# Minibinder design against a DUF4287 domain-containing protein

The target is a DUF4287 domain-containing protein from a Chloroflexota bacterium.

Target sequence: MQVPDPVKDIESMIANLPTRTGRSLDEWVALVDVAGLDKHRAITTFLTSEHGMTGGYANLIALTVLRSPALADHQDPVDMIYAGKNAGLRPLHDAVIGAVSDFGPVESAPKKAWVSLRRSKQFAMVGPGTRGRLDVCLNLPDLPLGGRMEEMTGMASRRVRLSSMEEVDDELVGWLRAAYDRS

Starting binder: MKKLSREELYEILQKKVFEKFKELAKKEGVDVSEEEIKETIKEEYEDFEGYYQDLYELIEENPDNPLVEVFLYLYVSYLIFKLEEKREKQ

Every structure and outcome here is a computed prediction, and no binding has been measured.

## Tyr75Phe

Tyr75Phe, in the binder's third helix, leaves the ranking essentially unchanged, and the starting design remains the incumbent. Either ring only grazes target Leu63, which suggests that the hydroxyl contributes little.

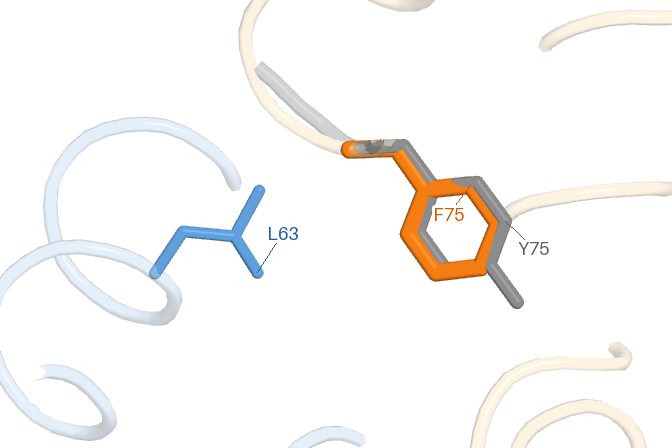
Tyr75Phe beside target Leu63, with the old binder overlaid on the new pose, the old side chain gray, the new one orange and the target residue blue. Only one of the repeated predictions is pictured each time, with dashes for its possible hydrogen bonds; some don't hold up in repeat predictions, and the text doesn't count them.

## Phe48Leu

Phe48Leu, in the second helix, brings a large predicted loss and is dropped. The phenylalanine rests against target His40, Leu63 and Leu66, whereas the mutant cannot be placed on the target with confidence. Leucine may be too short or awkwardly branched for this patch, although there are no reliable new contacts to confirm that.

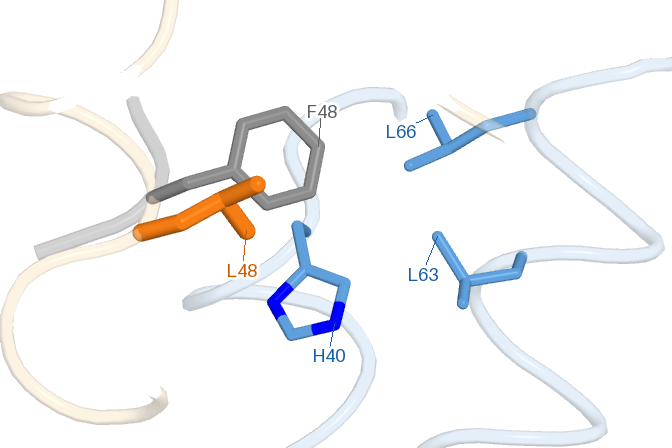
Phe48Leu with target His40, Leu63 and Leu66.

## Tyr51Phe + Tyr73Trp

With Tyr51Phe + Tyr73Trp, the mutant ranks better and becomes the incumbent. In the binder's second helix, position 51 still meets target His40, Asn59 and Leu63. In the third, position 73 still meets target Pro6, Val7 and Ile10. Tryptophan may cover that nonpolar patch more fully, and phenylalanine may avoid the cost of burying a hydroxyl, but neither mutation can be credited alone.

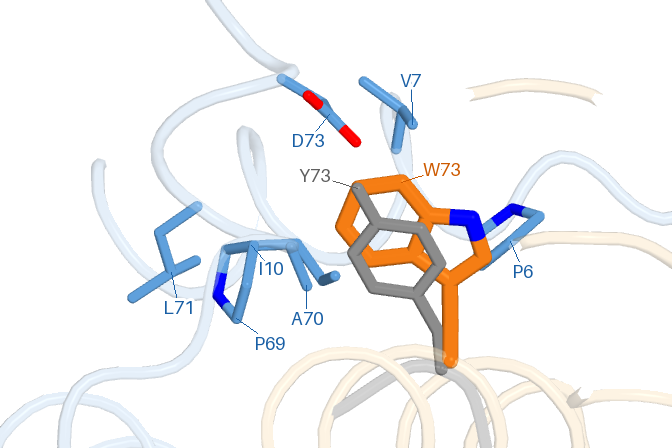
Tyr73Trp near target Pro6, Val7 and Ile10, with the old binder overlaid on the new pose.

## Phe48Met

Phe48Met strengthens the modelled interaction and is carried forward. Methionine keeps the contacts with target His40 and Leu66 but gives up Leu63, while binder Phe81 picks up target Ser68. Since leucine fares so poorly here, hydrophobicity alone seems insufficient. A flexible, unbranched chain may simply fit the space better.

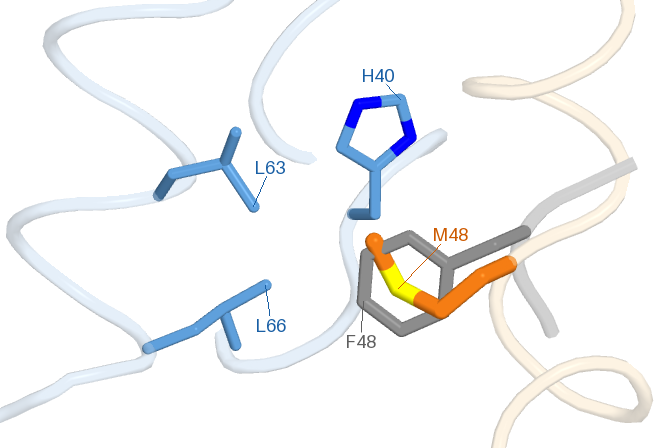
Phe48Met with target His40, Leu63 and Leu66.

## Gly50Ile + Glu88Lys

The Gly50Ile + Glu88Lys mutant ranks far worse and is set aside. Binder Gly50, in the second helix, makes a backbone hydrogen bond to target Arg41, which isoleucine replaces with packing. Position 88, late in the third helix, has no consistent partner before or after.

Binder Glu49 gains a salt bridge to target Arg41, and binder Trp73 reaches target Ala70. However, binder Met48, Phe51 and Tyr78 lose target Leu66, His40 and Arg67, respectively. Bulk at position 50 may unsettle the surrounding packing, though the charge reversal could also contribute.

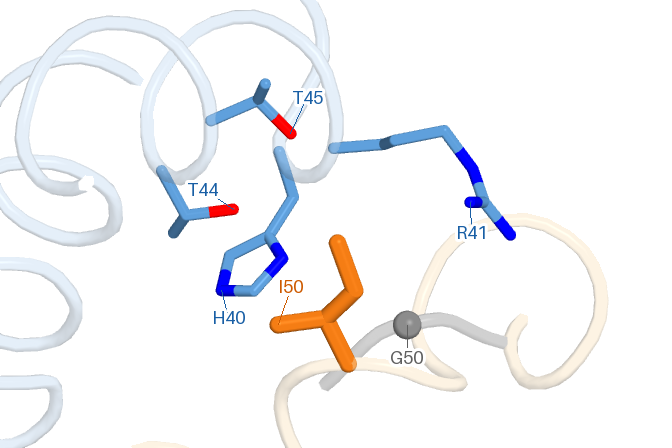
Gly50Ile with target His40, Arg41, Thr44 and Thr45.

## Gly50His + Leu67Met

Gly50His + Leu67Met ranks about level with the incumbent, which stays. Histidine trades the backbone hydrogen bond for packing against target His40 and Arg41. Methionine, in the third helix, touches target Met13 as leucine does, and binder Phe81 loses target Ser68. These changes may roughly cancel.

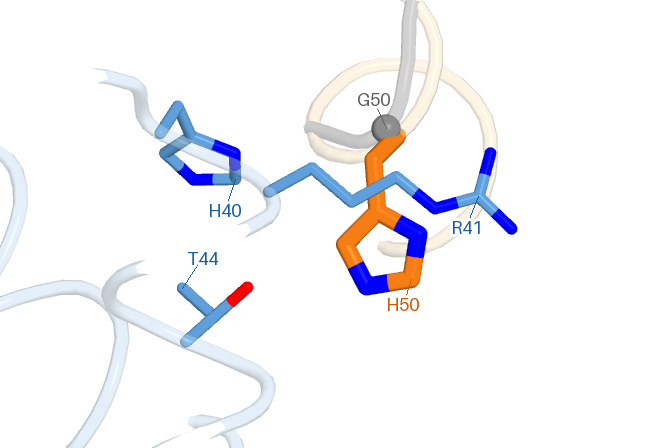
Gly50His with target His40, Arg41 and Thr44.

## Gln53Asn + Glu88Ala

A large predicted loss follows from Gln53Asn + Glu88Ala, so neither is kept. Binder Gln53, in the second helix, only brushes target Arg41, and the shorter asparagine makes no lasting contact. Position 88 makes none in either form. The contacts do not explain a loss this large.

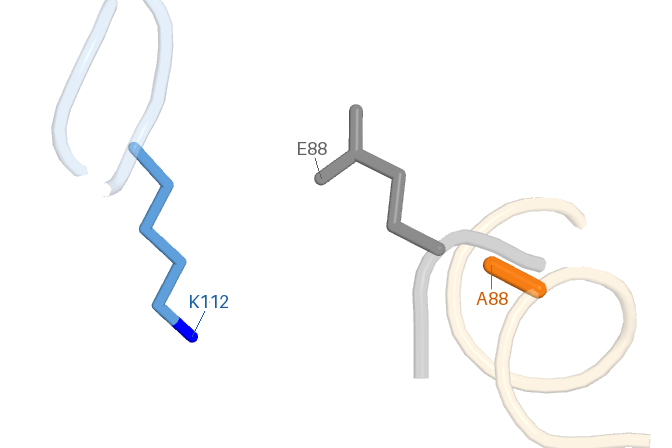
Glu88Ala with target Lys112.

## Phe71Glu + Phe81Val

Phe71Glu + Phe81Val, both in the third helix, makes the modelled interaction much weaker and is discarded. Binder Phe71 lies against target Gly56 and Asn59, whereas glutamate touches and hydrogen-bonds to Asn59 but leaves Gly56. Valine at position 81 keeps target Arg67 and loses Ser68.

Binder Tyr75 gains packing with target Leu63, and binder Lys82 bonds to the backbone of target Leu66. Against that, binder Met48, Phe51 and Asp54 lose their links to target Leu66, Leu63 and Asn59, respectively. Putting a charge where a ring covers a glycine is plausibly costly, but that effect is not isolated.

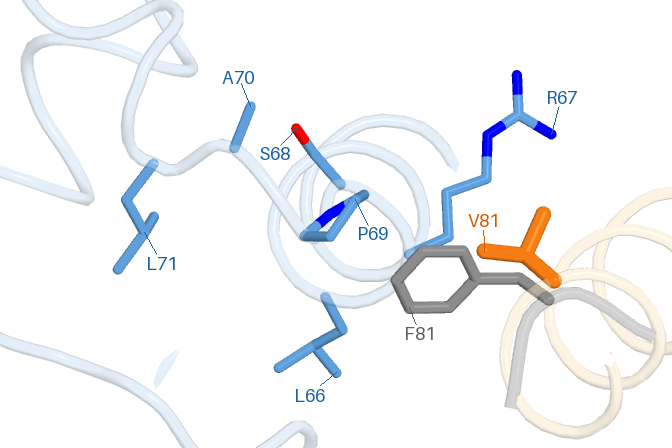
Phe81Val with target Leu66, Arg67, Ser68 and their neighbours.

## Met48Leu + Tyr78His

Met48Leu + Tyr78His ranks far worse, leaving the incumbent in place. Binder Met48 contacts target His40 and Leu66, and binder Tyr78, in the third helix, spans target Leu63, Leu66 and Arg67. The mutant has no dependable bound arrangement. This echoes Phe48Leu and casts suspicion on leucine, so the cost of histidine at position 78 remains unknown.

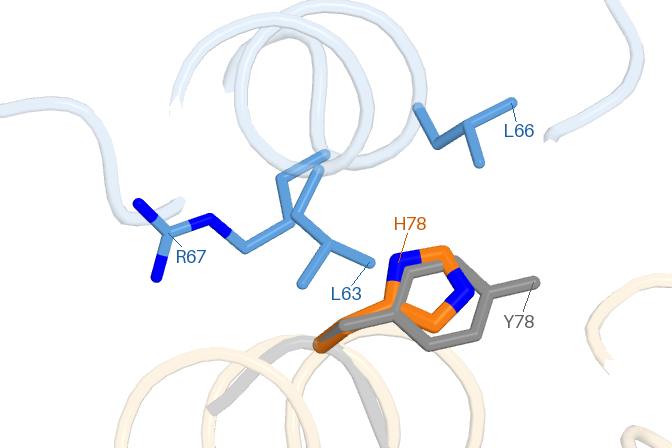
Tyr78His with target Leu63, Leu66 and Arg67, the mutant overlaid on the earlier design's pose.

## Ser77Asp + Phe81His

Ser77Asp + Phe81His yields a predicted gain, and both mutations join the incumbent. These third-helix positions already lean on target Arg67, and both keep that packing. Aspartate adds a salt bridge to the arginine's side chain, and histidine adds a hydrogen bond to its backbone. Binder Phe51 also gains a backbone hydrogen bond to target His40. Better polar pairing around the arginine is a likely explanation, though each mutation's share is unknown.

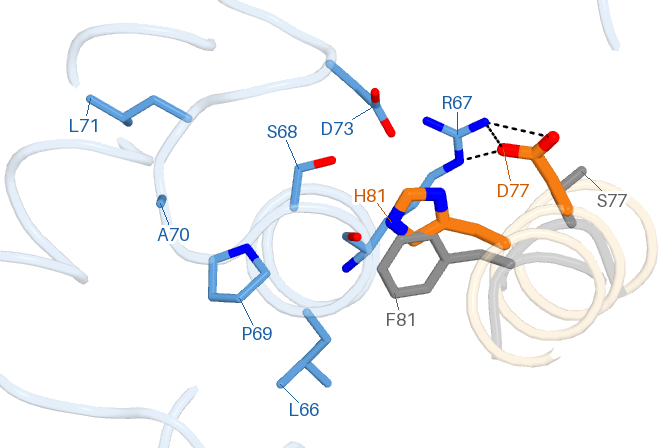
Ser77Asp + Phe81His with target Leu66, Arg67, Ser68 and their neighbours.

## Leu67Ile

The modelled interaction gets weaker with Leu67Ile, so leucine stays. It reaches target Met13 and Gly56, while isoleucine holds no stable contact. The two are isomers, which points to shape: branching next to the backbone probably directs the bulk away from the target.

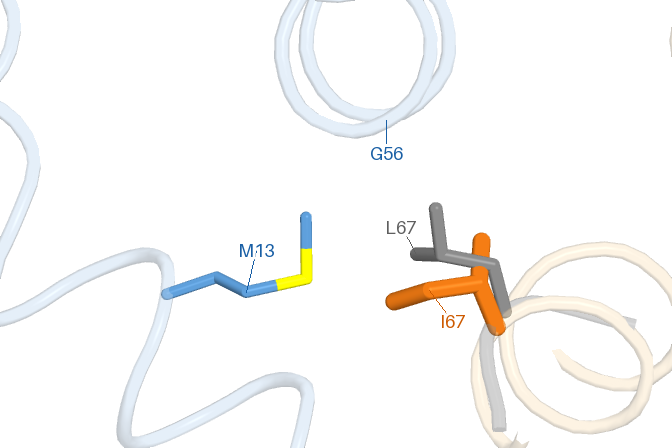
Leu67Ile with target Met13 and Gly56.

## Val70Ser

Val70Ser produces a large predicted loss and is rejected. From the third helix, valine nestles among target Pro6, Asp9 and Ile10, of which serine retains only Ile10. Binder Leu67 also loses target Gly56, although binder Phe51 gains target Asn59. A small polar side chain probably leaves this largely nonpolar site underfilled.

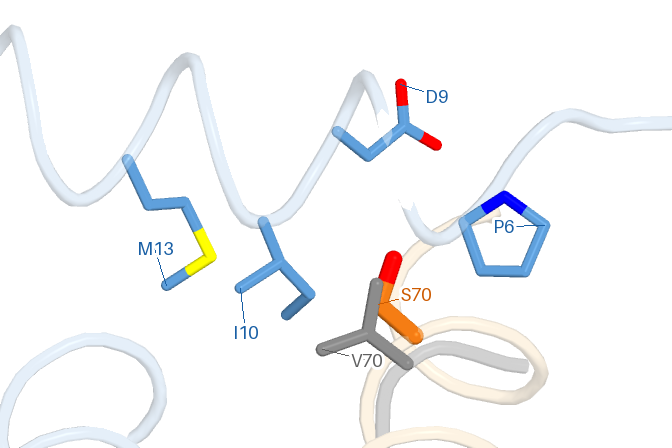
Val70Ser with target Pro6, Asp9, Ile10 and Met13.

## Gly50His + Phe71Leu

Gly50His + Phe71Leu ranks far worse and is not adopted. Histidine hydrogen-bonds to target Thr44 in place of glycine's bond to target Arg41. Leucine keeps target Asn59 but shifts from Gly56 to Leu60.

Binder Phe51 loses its backbone bond to target His40, and binder Val70 loses target Pro6. Fresh packing on target Met13, Asn59 and Leu63 does not appear to compensate. A flat ring may cover target Gly56 better than leucine can, but either mutation could be responsible.

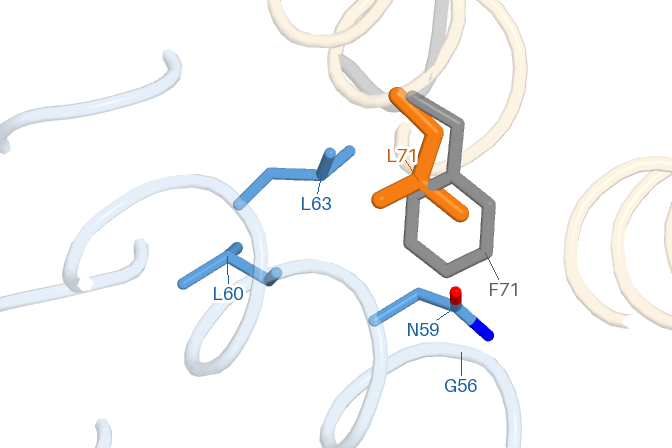
Phe71Leu with target Gly56, Asn59, Leu60 and Leu63, the old binder overlaid on the new pose.

## Gly50His + Leu67Met, with Asp77 and His81 present

On this incumbent, Gly50His + Leu67Met gives a predicted loss and is dropped. Methionine preserves leucine's contacts with target Met13 and Gly56. Histidine exchanges the backbone bond to target Arg41 for packing there and a hydrogen bond to target Thr44.

Binder Met48 loses target Leu66, and binder Phe51 gains target Asn59 but loses its backbone bond to target His40. The earlier incumbent lacks that bond, which may be why the same pair is neutral there.

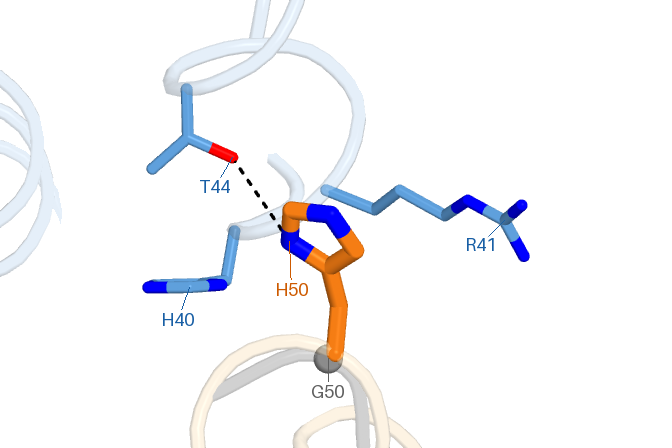
Gly50His with target His40, Arg41 and Thr44, the old binder overlaid on the new pose.

## Gly50His + Val68Ile

The Gly50His + Val68Ile mutant ranks worse, and the incumbent holds. Position 68, in the third helix, has no regular target partner with either residue. Histidine rests on target Arg41, but the backbone bonds from binder positions 50 and 51 disappear. That makes histidine the likelier cause, without excluding an effect of isoleucine within the binder.

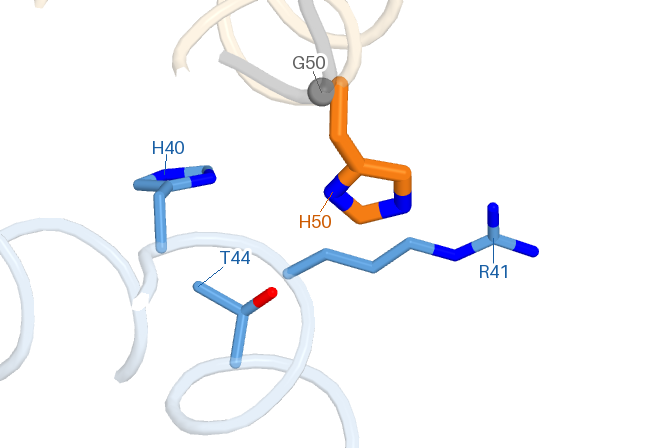
Gly50His beside target His40, Arg41 and Thr44.

## Glu69Lys + Phe71Leu

Glu69Lys + Phe71Leu weakens the modelled interaction and is not retained. Binder Glu69, in the third helix, only skims target Pro6, while lysine packs against it and forms a salt bridge with target Asp9. Leucine again keeps target Asn59 and loses Gly56.

The binder shifts, with its Lys27 pairing with target Asp5, its Tyr75 meeting target Leu63 and its Val70 leaving target Pro6. The added salt bridges seem not to repay the disturbed packing.

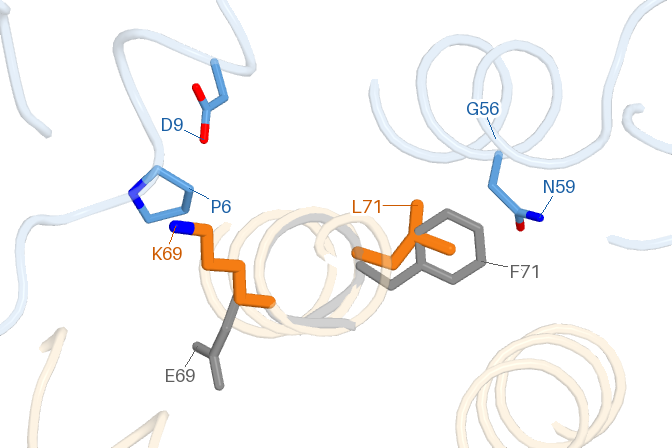
Glu69Lys + Phe71Leu with target Pro6, Asp9, Gly56 and Asn59, the old binder overlaid on the new pose.

## Gly50Glu

Gly50Glu results in a predicted loss, so glycine stays. Glutamate packs against target Arg41 and forms a salt bridge with it, and binder Asp47 gains packing with target Lys39. Yet the backbone bonds to target Arg41 and His40 are both lost. This single mutation suggests that close backbone approach is worth more here than an extra charge pair.

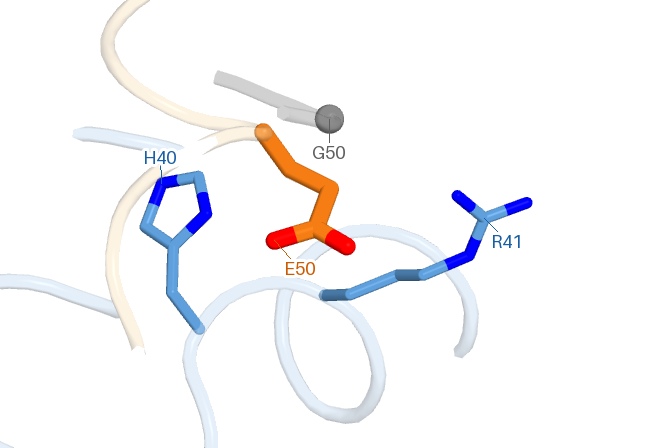
Gly50Glu with target His40 and Arg41.

## Asp54His + Val70Ile

With Asp54His + Val70Ile, the design ranks far worse, and neither mutation is kept. In the second helix, histidine preserves aspartate's hydrogen bond to target Asn59 but forfeits its salt bridge with target Arg41. Isoleucine keeps target Asp9 and Ile10 but loses Pro6.

Binder Asp47 gains packing with target Lys39, while binder Met48 and Leu67 lose target Leu66 and Met13, respectively. The backbone bond to target His40 also goes. Lost charge, crowding at position 70, or both may be responsible.

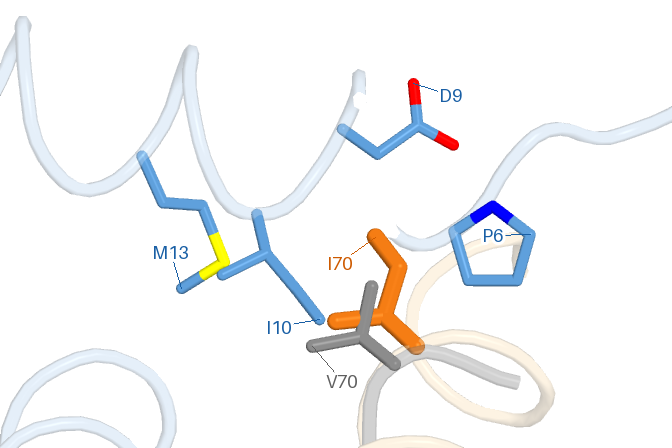
Val70Ile with target Pro6, Asp9, Ile10 and Met13.

## The resulting design and what the target wants

The best design carries Phe48Met + Tyr51Phe + Tyr73Trp + Ser77Asp + Phe81His. It ranks far better than the start, and its interface is predicted with confidence.

Final binder: MKKLSREELYEILQKKVFEKFKELAKKEGVDVSEEEIKETIKEEYEDMEGFYQDLYELIEENPDNPLVEVFLWLYVDYLIHKLEEKREKQ

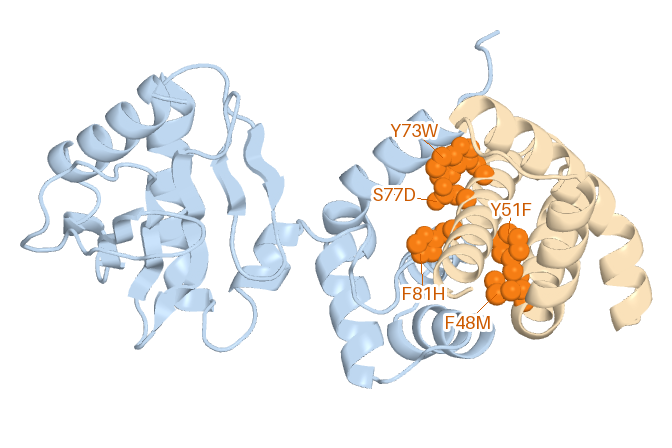
The whole final complex, with the target pale blue, the binder pale orange and side chains that differ from the start as orange spheres.

The predictions favor a largely nonpolar face on the binder's third helix. Leucine at position 67 covers target Met13 and Gly56, valine at 70 fits among target Pro6, Asp9 and Ile10, and phenylalanine at 71 lies over target Gly56 and Asn59. Tryptophan at 73, introduced together with binder Phe51, covers target Pro6, Val7 and Ile10. Binder Leu74 and Tyr78 extend this face across target Leu60, Leu63 and Leu66, though neither is tested alone. Around target Arg67, the preference is for an acid at 77 together with a hydrogen-bonding histidine at 81.

On the second helix, the predictions favor methionine at 48 against target His40 and Leu66, with glycine at 50 and phenylalanine at 51 making backbone bonds to target Arg41 and His40. Binder Asp47 and Asp54 flank them, pairing with target Lys39 and Arg41.

The clearest predicted liabilities are leucine at binder position 48, glutamate at 50, isoleucine at 67 and serine at 70. Paired mutations also argue, less directly, against bulky residues at 50 and against removing the ring at 71. Overall, the predictions favor new polar contacts where the existing packing and backbone hydrogen bonds largely survive.